Designing a minibinder for 4-hydroxybenzoyl-CoA thioesterase

The target is a 4-hydroxybenzoyl-CoA thioesterase from the Terrabacteria group of bacteria. Its site centres on a beta strand bearing both charged and hydrophobic side chains.

Target sequence: MNVTDGHGVVDDANPPFRFRLRTPIEIVDTDLGGIVYYGRYSVLADRGVVAYRRHLGIPALGVDGHYFVVRRMEVDYLSPARFEEAVDVWVRTPEIGRTSHVNEVAINDAETGQPRCRLRVVLVGVAGYEVSRPTRVPEDLAARLRAFEDGTGGG

Our starting binder, 93 residues long: GLTLDMDMDDDGIELELEDSDNDDPNMEIDIKGYLGKLIVQVILTLTYSKDGYNQKITYSFFAPRDEENLKEEIKDDLEEALESFKEKVKKNQ

Predicted complex (target, then binder):
């Protein structure tokens, strides 16, 4: 059973990460052998990022004048997850640039911590979903992200 | 060196990536392009398999289709991704 409200927790057991979402592997995520499709890891990661933003009070789609779009995404497939297992989706923001920031995601087995997948996602702020014009990361957003990642905020 | 052949018009995008320095039969390089109304997506899949060691990475790049210097930026990103993958494979063997 998925945690019913999609909230994650602060957990310091896997530094440098401070935030994780525990979520089960559902049958829709898997092939006939019960192995997670490669493409579903990015979906699991997105669930974690949404929970991470919710925890920090950051709108999932962005703020007025700064909407998040994926620019680059690297996905490293380490070991397969299976139906009826659960994973911890660890999320952090290791870098914040002028118009971009990076989410790093580690998807690990919830029971053993075995690495399943690692993602690095570069997000660019734009002014409106259908207009591709980079906008500056808002100062309060950047400060909130940095404070959380430094361990001084956002608990 | 790395050569990217990219042909993009109103109807679609075709990509071919050749690495003249890559003669390793255990390395597979696959590249695909998708052209939306406003966005170009490029997906590079790198796979290495030898003696029970297996490594797979996908790299995705998204940009507005009218972005200045798009082909050059894609090539730079793909070069960085390929070099990073080669180092990872070398390190983990």
């Amino acid at each position: 059973m998925n945690v019913t409200d999609g909230h994650g927790v602060v957990d310091d057991a896997n530094p440098p990460f401070r935030f994780r979402l525990r979520t089960p592997i559902e049958i829709v995520d898997t092939d006939l052998g019960g192995i997670v499709y490669y493409g579903r890891y990015s979906v699991l990661a997105d669930r974690g990022v949404v929970a991470y933003r919710r925890h920090l009070g950051i709108p999932a789609l962005g703020v007025d004048g700064h909407y998040f779009v994926v620019r680059r995404m690297e996905v490293d497939y380490l070991s397969p997850a299976r139906f009826e297992e659960a994973v911890d989706v660890w999320v952090r923001t290791p870098e914040i640039g002028r118009t971009s920031h990076v989410n790093e995601v580690a998807i690990n087995d919830a029971e053993t911590g075995q690495p399943r997948c690692r993602l690095r996602v570069v997000l660019v702020g734009v002014a409106g979903y259908e207009v591709s014009r980079p906008t500056r990361v808002p100062e309060d957003l950047a400060a909130r992200l940095r404070a959380f990642e430094d361990g001084t905020g956002g608990g | 060196g790395l050569t990217l052949d990219m042909d993009m018009d109103d109807d679609g995008i075709e990509l071919e990536l050749e690495d003249s320095d890559n003669d390793d039969p255990n390395m597979e390089i696959d590249i695909k392009g998708y052209l939306g109304k406003l966005i170009v997506q490029v997906i590079l899949t790198l796979t290495y398999s030898k003696d029970g060691y297996n490594q797979k990475i996908t790299y995705s790049f998204f940009a507005p289709r009218d972005e200045e210097n798009l082909k050059e930026e894609i090539k730079d990103d793909l070069e960085e991704a390929l070099e990073s993958f080669k180092e990872k494979v070398k390190k983990n063997q």

The target strand runs from V70 to Y77. The binder's fifth strand pairs with it through backbone hydrogen bonds, while the binder's helix reaches its charged side chains. Every structure here, and every gain, loss or tie in binding, is a computational estimate rather than a measurement. Each candidate is built on the best so far, the working design, and compared with it.

Do Q55M and D77N increase predicted binding, decrease it, or leave it unchanged? They decrease it sharply. On the binder's strand, Q55 hydrogen-bonds to target D76, and on its helix, D77 forms a salt bridge with target R72. Methionine lacks the amide and asparagine lacks the charge, so either could matter. The candidate has no reliable pose, and we keep the starting design.

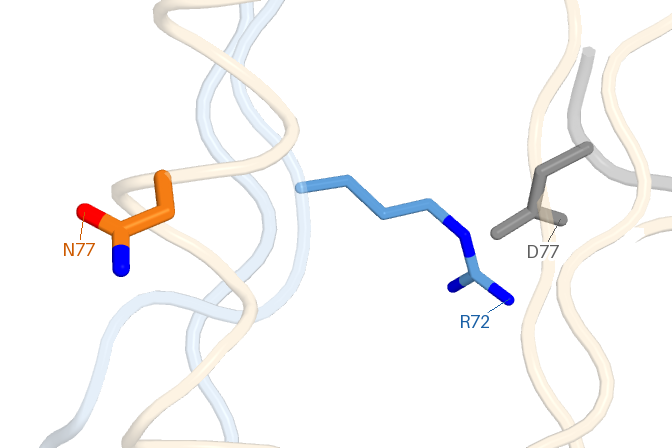
D77N near target R72, laid onto the earlier pose, with the old side chain gray, the new one orange and target residues blue. These views use one predicted model apiece and draw its polar contacts as dashes; only those that persist from model to model count as bonds in the text.

Are F62K and E73A likely to strengthen binding? No, they probably weaken it. Binder F62, on the strand, rests against target V70 and R71. Lysine keeps the backbone hydrogen bond to R71 but loses that packing, and brings positive charge near an arginine. Alanine at helix position 73 also gives up a salt bridge to R71. Both mutations are dropped.

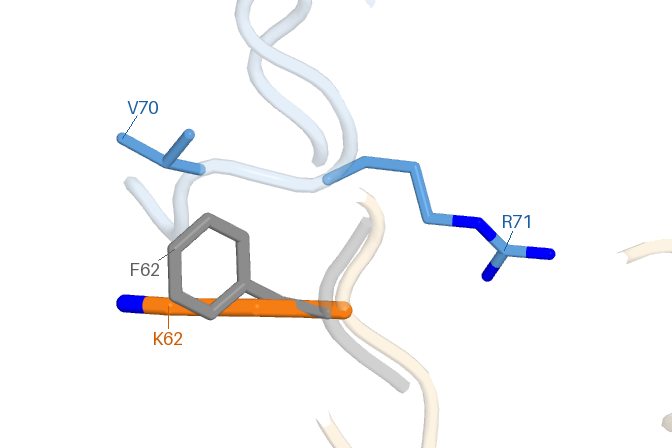
F62K beside target V70 and R71.

Are K56Y and S60I harmful or helpful to the modelled complex? Helpful. Like the lysine before it, binder Y56 lies against target Y38 and Y77 and pairs with the Y77 backbone, but a ring plausibly suits those aromatic neighbours better. Further along the strand, I60 keeps serine's packing and backbone bond with target M73. The gain cannot be assigned to either alone, and comes despite losing the hydrogen bond from binder T58 to target Y77 and the salt bridge from binder E73 to target R71. Both mutations enter the working design.

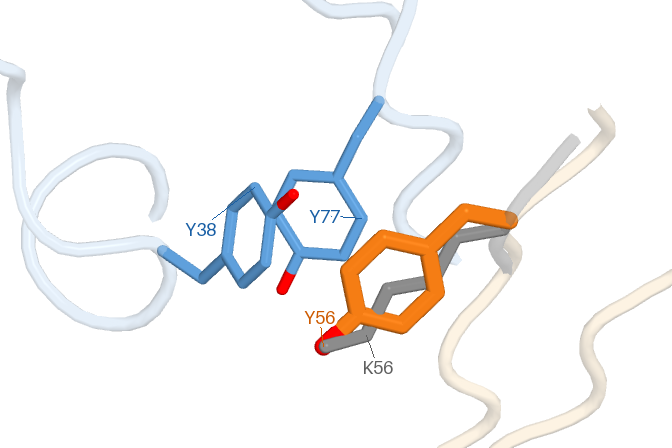
K56Y with target Y38 and Y77.

Which way, if any, do Y59K and F61M move predicted binding? Down, by a long way. The binder's strand holds Y59 against target E74 and F61 against target R72. Lysine might seem a natural partner for glutamate, but with both rings replaced by flexible chains, no trustworthy pose emerges. The working design stays.

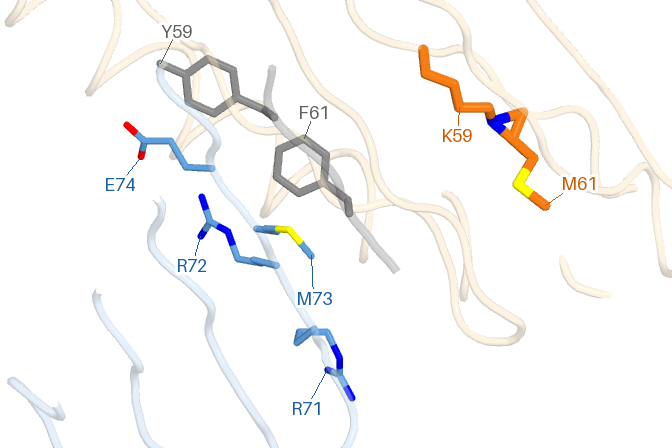
F61M and Y59K laid onto the earlier pose, along target R71, R72, M73 and E74.

Is Q55L with D77E likely to improve binding? No, it probably weakens it greatly. Leucine cannot reproduce binder Q55's hydrogen bond to target D76. Binder D77 now only grazes target R72, and glutamate preserves its charge. That casts some suspicion on position 55, but without a dependable pose the cause stays open. Neither is kept.

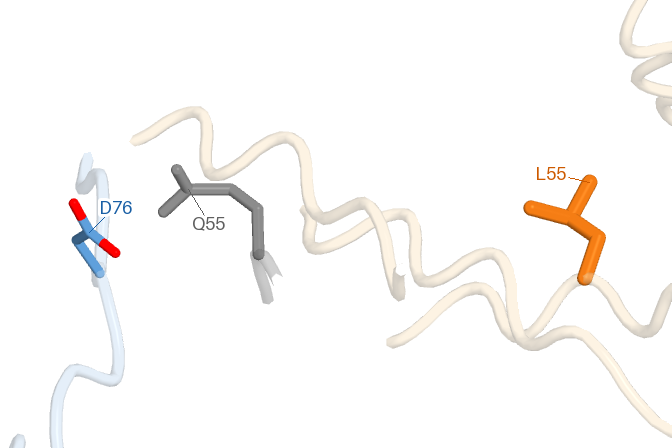
Q55L laid onto the earlier pose, near target D76.

Does K88A hurt or help the predicted complex? It hurts badly. Binder K88 reaches from the helix to form a salt bridge with target D76, and alanine has neither the length nor the charge. This mutation alone leaves the docking uncertain, suggesting that the lysine helps anchor the binder at this acidic patch. K88 stays.

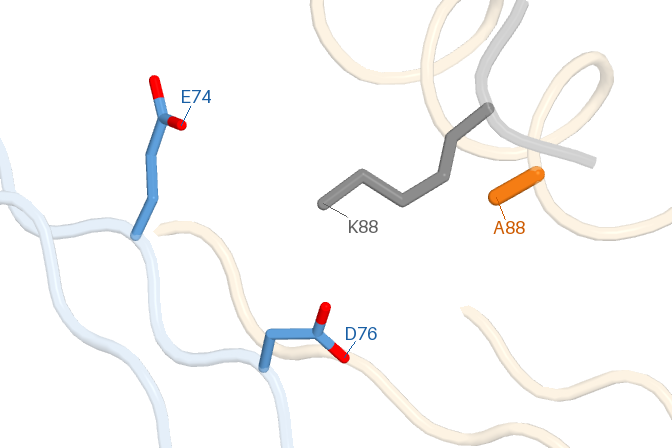
K88A near target E74 and D76.

Does predicted binding rise, fall or hold with F61W? It falls steeply. Binder F61 lies against target R72, and an aromatic face is often a good partner for arginine. Tryptophan is aromatic too, yet yields no convincing pose. Perhaps its larger ring system does not fit, and we keep phenylalanine.

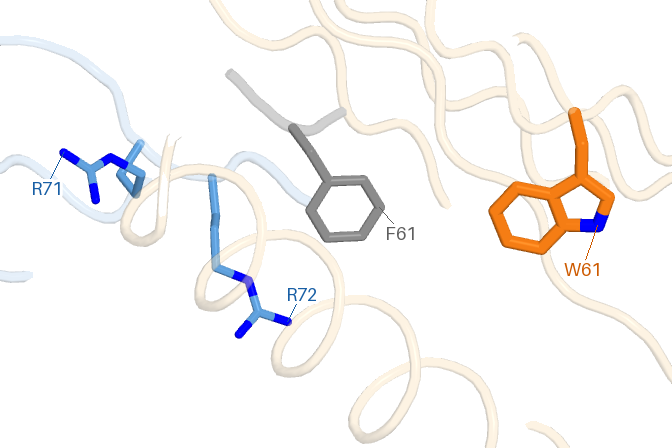
F61W laid onto the earlier pose, beside target R71 and R72.

Should we expect F61L to strengthen binding? No, it is predicted to weaken it greatly. Leucine still touches target R72, so the contacts alone do not explain the drop. Taken with the tryptophan result, it suggests that this binder position needs phenylalanine's particular size and flat shape. F61 remains.

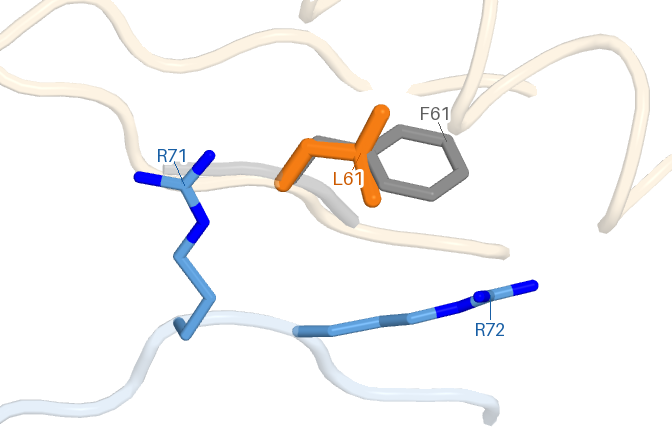
F61L beside target R71 and R72.

Are Y56I and T58V a help or a harm to the modelled complex? A serious harm. Binder Y56 sits against target Y38 and Y77, while T58 packs against Y77 and pairs with the backbone of target V75. Isoleucine and valine generally favor strands, but this candidate lacks both a ring and a hydroxyl and has no reliable pose. Either loss could be responsible, and both mutations are discarded.

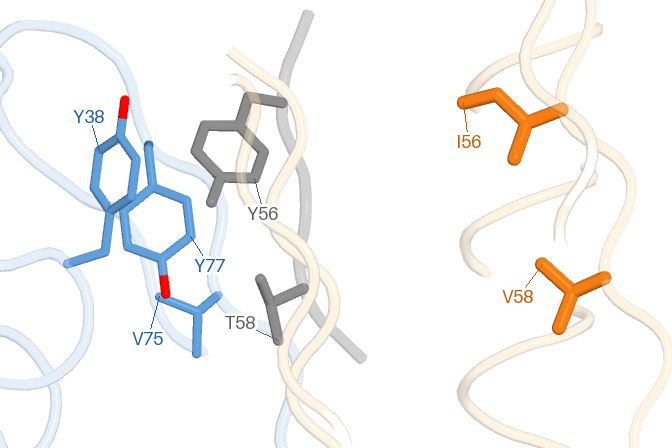
Y56I and T58V laid onto the earlier pose, with target Y38, V75 and Y77.

Is predicted binding higher, lower or the same with Y59M and E80D? Much lower. Methionine still contacts target E74, as binder Y59 does. On the helix, E80 forms a salt bridge with target R72, whereas the shorter aspartate makes no lasting contact. Lost reach is a plausible cause, though the missing ring may contribute. The working design is unchanged.

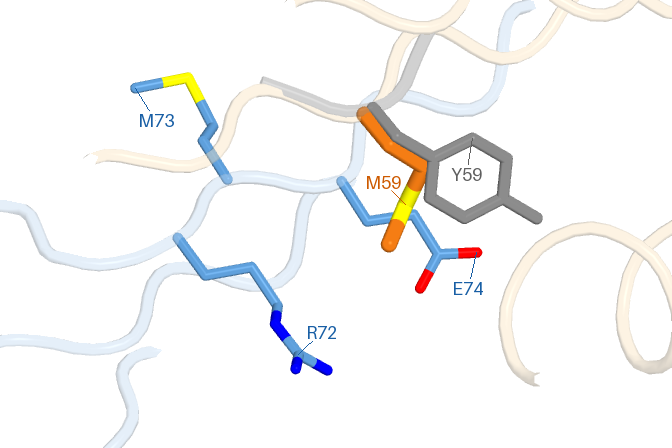
Y59M near target R72, M73 and E74.

Are F62L and E80Q likely to tighten binding? No, they probably loosen it severely. Leucine replaces the binder ring that covers target V70 and R71, and glutamine removes the charge that binder E80 offers target R72. No credible pose remains to tell us which matters more, and neither is carried forward.

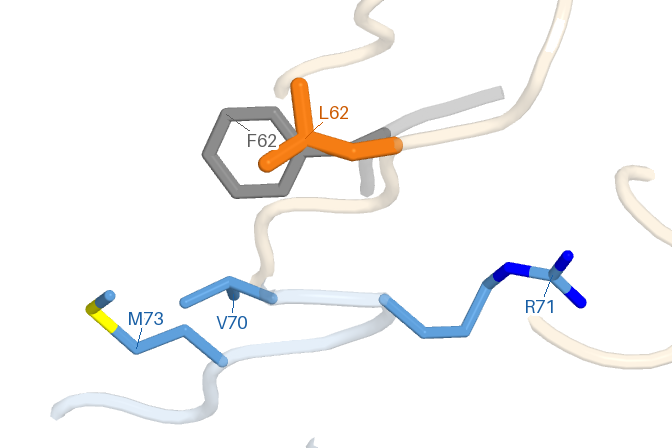
F62L near target V70, R71 and M73.

Is F62Y with K88L harmful or helpful in the predicted complex? Very harmful. Binder Y62 retains the packing against target V70 and R71 and the backbone pairing, and even adds a hydrogen bond to R71. Binder L88, however, loses the salt bridge to target D76 and finds no stable contact. Given K88A, the missing lysine is the likelier cause. We keep neither.

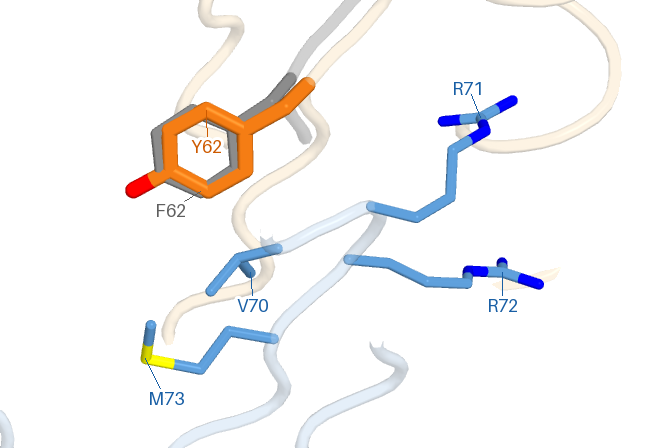
F62Y alongside target V70, R71, R72 and M73.

Does I57T raise predicted binding, lower it, or make no difference? It raises it. On the binder's strand, I57 presses a hydrocarbon side chain against the acidic target residues E74 and D76. Threonine has a similar branched shape, but its hydroxyl hydrogen-bonds to D76, which likely suits this polar patch better. Binder Q55 loses its own bond to D76, so that bond is apparently dispensable here. T57 joins the working design.

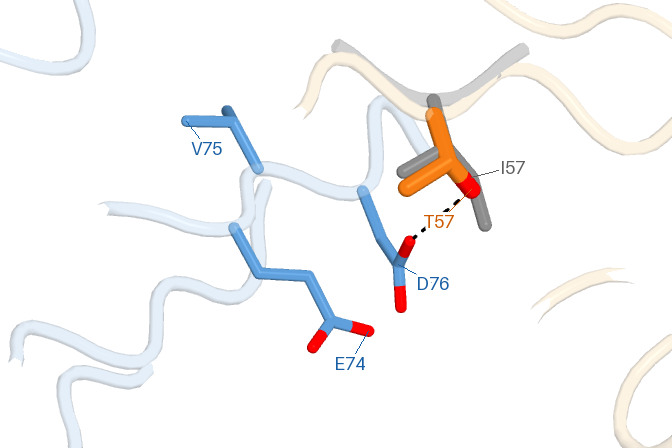
I57T with target E74, V75 and D76.

Are I60S and A63L likely to strengthen binding? Yes, likely. Binder position 60 returns to serine, with the same packing and backbone bond to target M73. Further along the strand, A63 has no persistent contact, whereas leucine reaches target R71. That added packing may explain the gain, although the mutations are not tested apart. Both enter the working design.

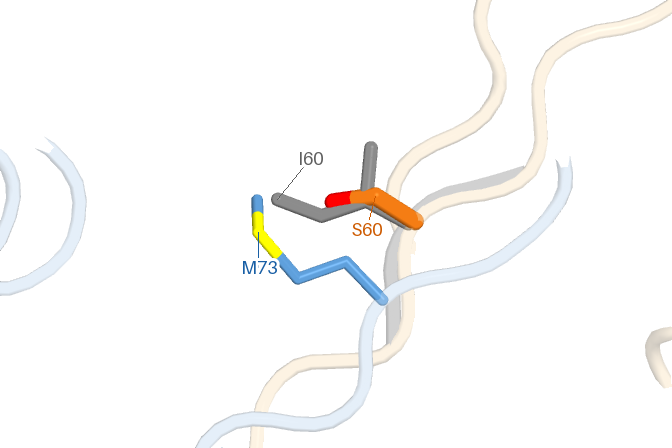
I60S beside target M73.

Is D77E helpful or harmful to the modelled complex? Neither, as it is roughly neutral. Binder D77 now forms salt bridges with target R71 and R72, while glutamate bridges only to R72 and packs against it. Binder E80 loses its bridge to R72, and binder F62 gains a hydrogen bond to R71, so the changes may offset one another. This also points toward Q55L as the trouble in the earlier pair, though the surrounding design has changed. D77 stays.

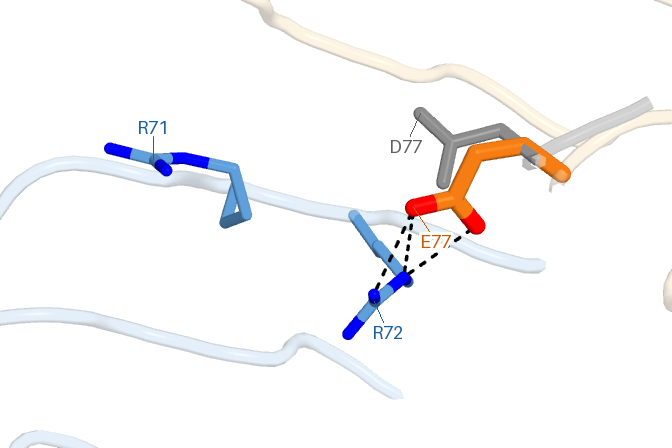
D77E near target R71 and R72.

Does Y59W increase predicted binding, decrease it, or leave it unchanged? It leaves it about the same. Tryptophan lies against target E74 just as binder Y59 does. This position apparently has room for a larger ring but gains nothing from it, so we keep tyrosine.

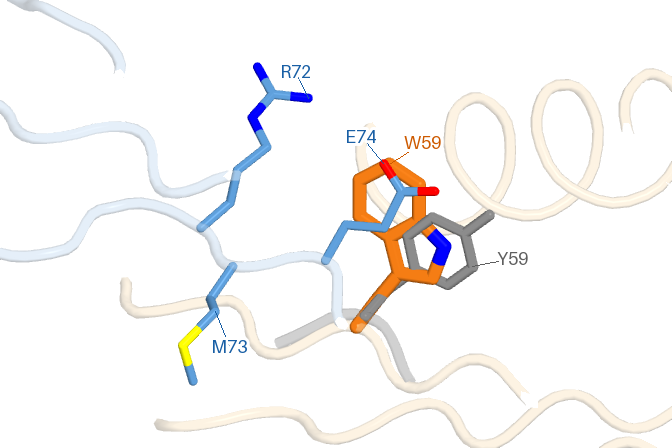
Y59W along target R72, M73 and E74.

The best design overall is therefore the working design carrying K56Y, I57T and A63L, with serine restored at position 60. It is predicted to bind far better than the start, and its interface is modelled with confidence.

Final sequence: GLTLDMDMDDDGIELELEDSDNDDPNMEIDIKGYLGKLIVQVILTLTYSKDGYNQYTTYSFFLPRDEENLKEEIKDDLEEALESFKEKVKKNQ

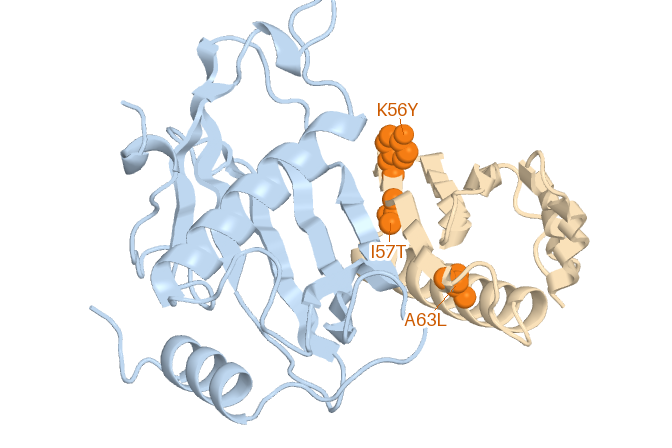
The whole final complex, with the target pale blue, the binder pale orange and side chains that differ from the start as orange spheres.

What does this target want from a binder? The predictions favor a strand whose backbone pairs at binder positions 56, 58, 60 and 62 with target Y77, V75, M73 and R71. Along it, they favor tyrosine at 56 against target Y38 and Y77, threonine at 57 to hydrogen-bond to target D76, threonine at 58 beside target Y77, and tyrosine or tryptophan at 59 over target E74. Serine suffices at 60. Phenylalanine at 61 suits target R72, while phenylalanine at 62 covers target V70 and R71, with leucine at 63 also against R71. From the helix, they favor complementary charges: an acid at 77 and glutamate at 80 for the target's arginines, and lysine at 88 for target E74 and D76.

The clearest things to avoid, in these predictions, are removing the binder's K88 and exchanging its F61 for leucine or tryptophan. Candidates with a hydrophobic residue at 55, no ring at 59 or 62, a shortened or neutralized E80, or Y56I with T58V also fare poorly, but those warnings are less certain because the mutations come in pairs.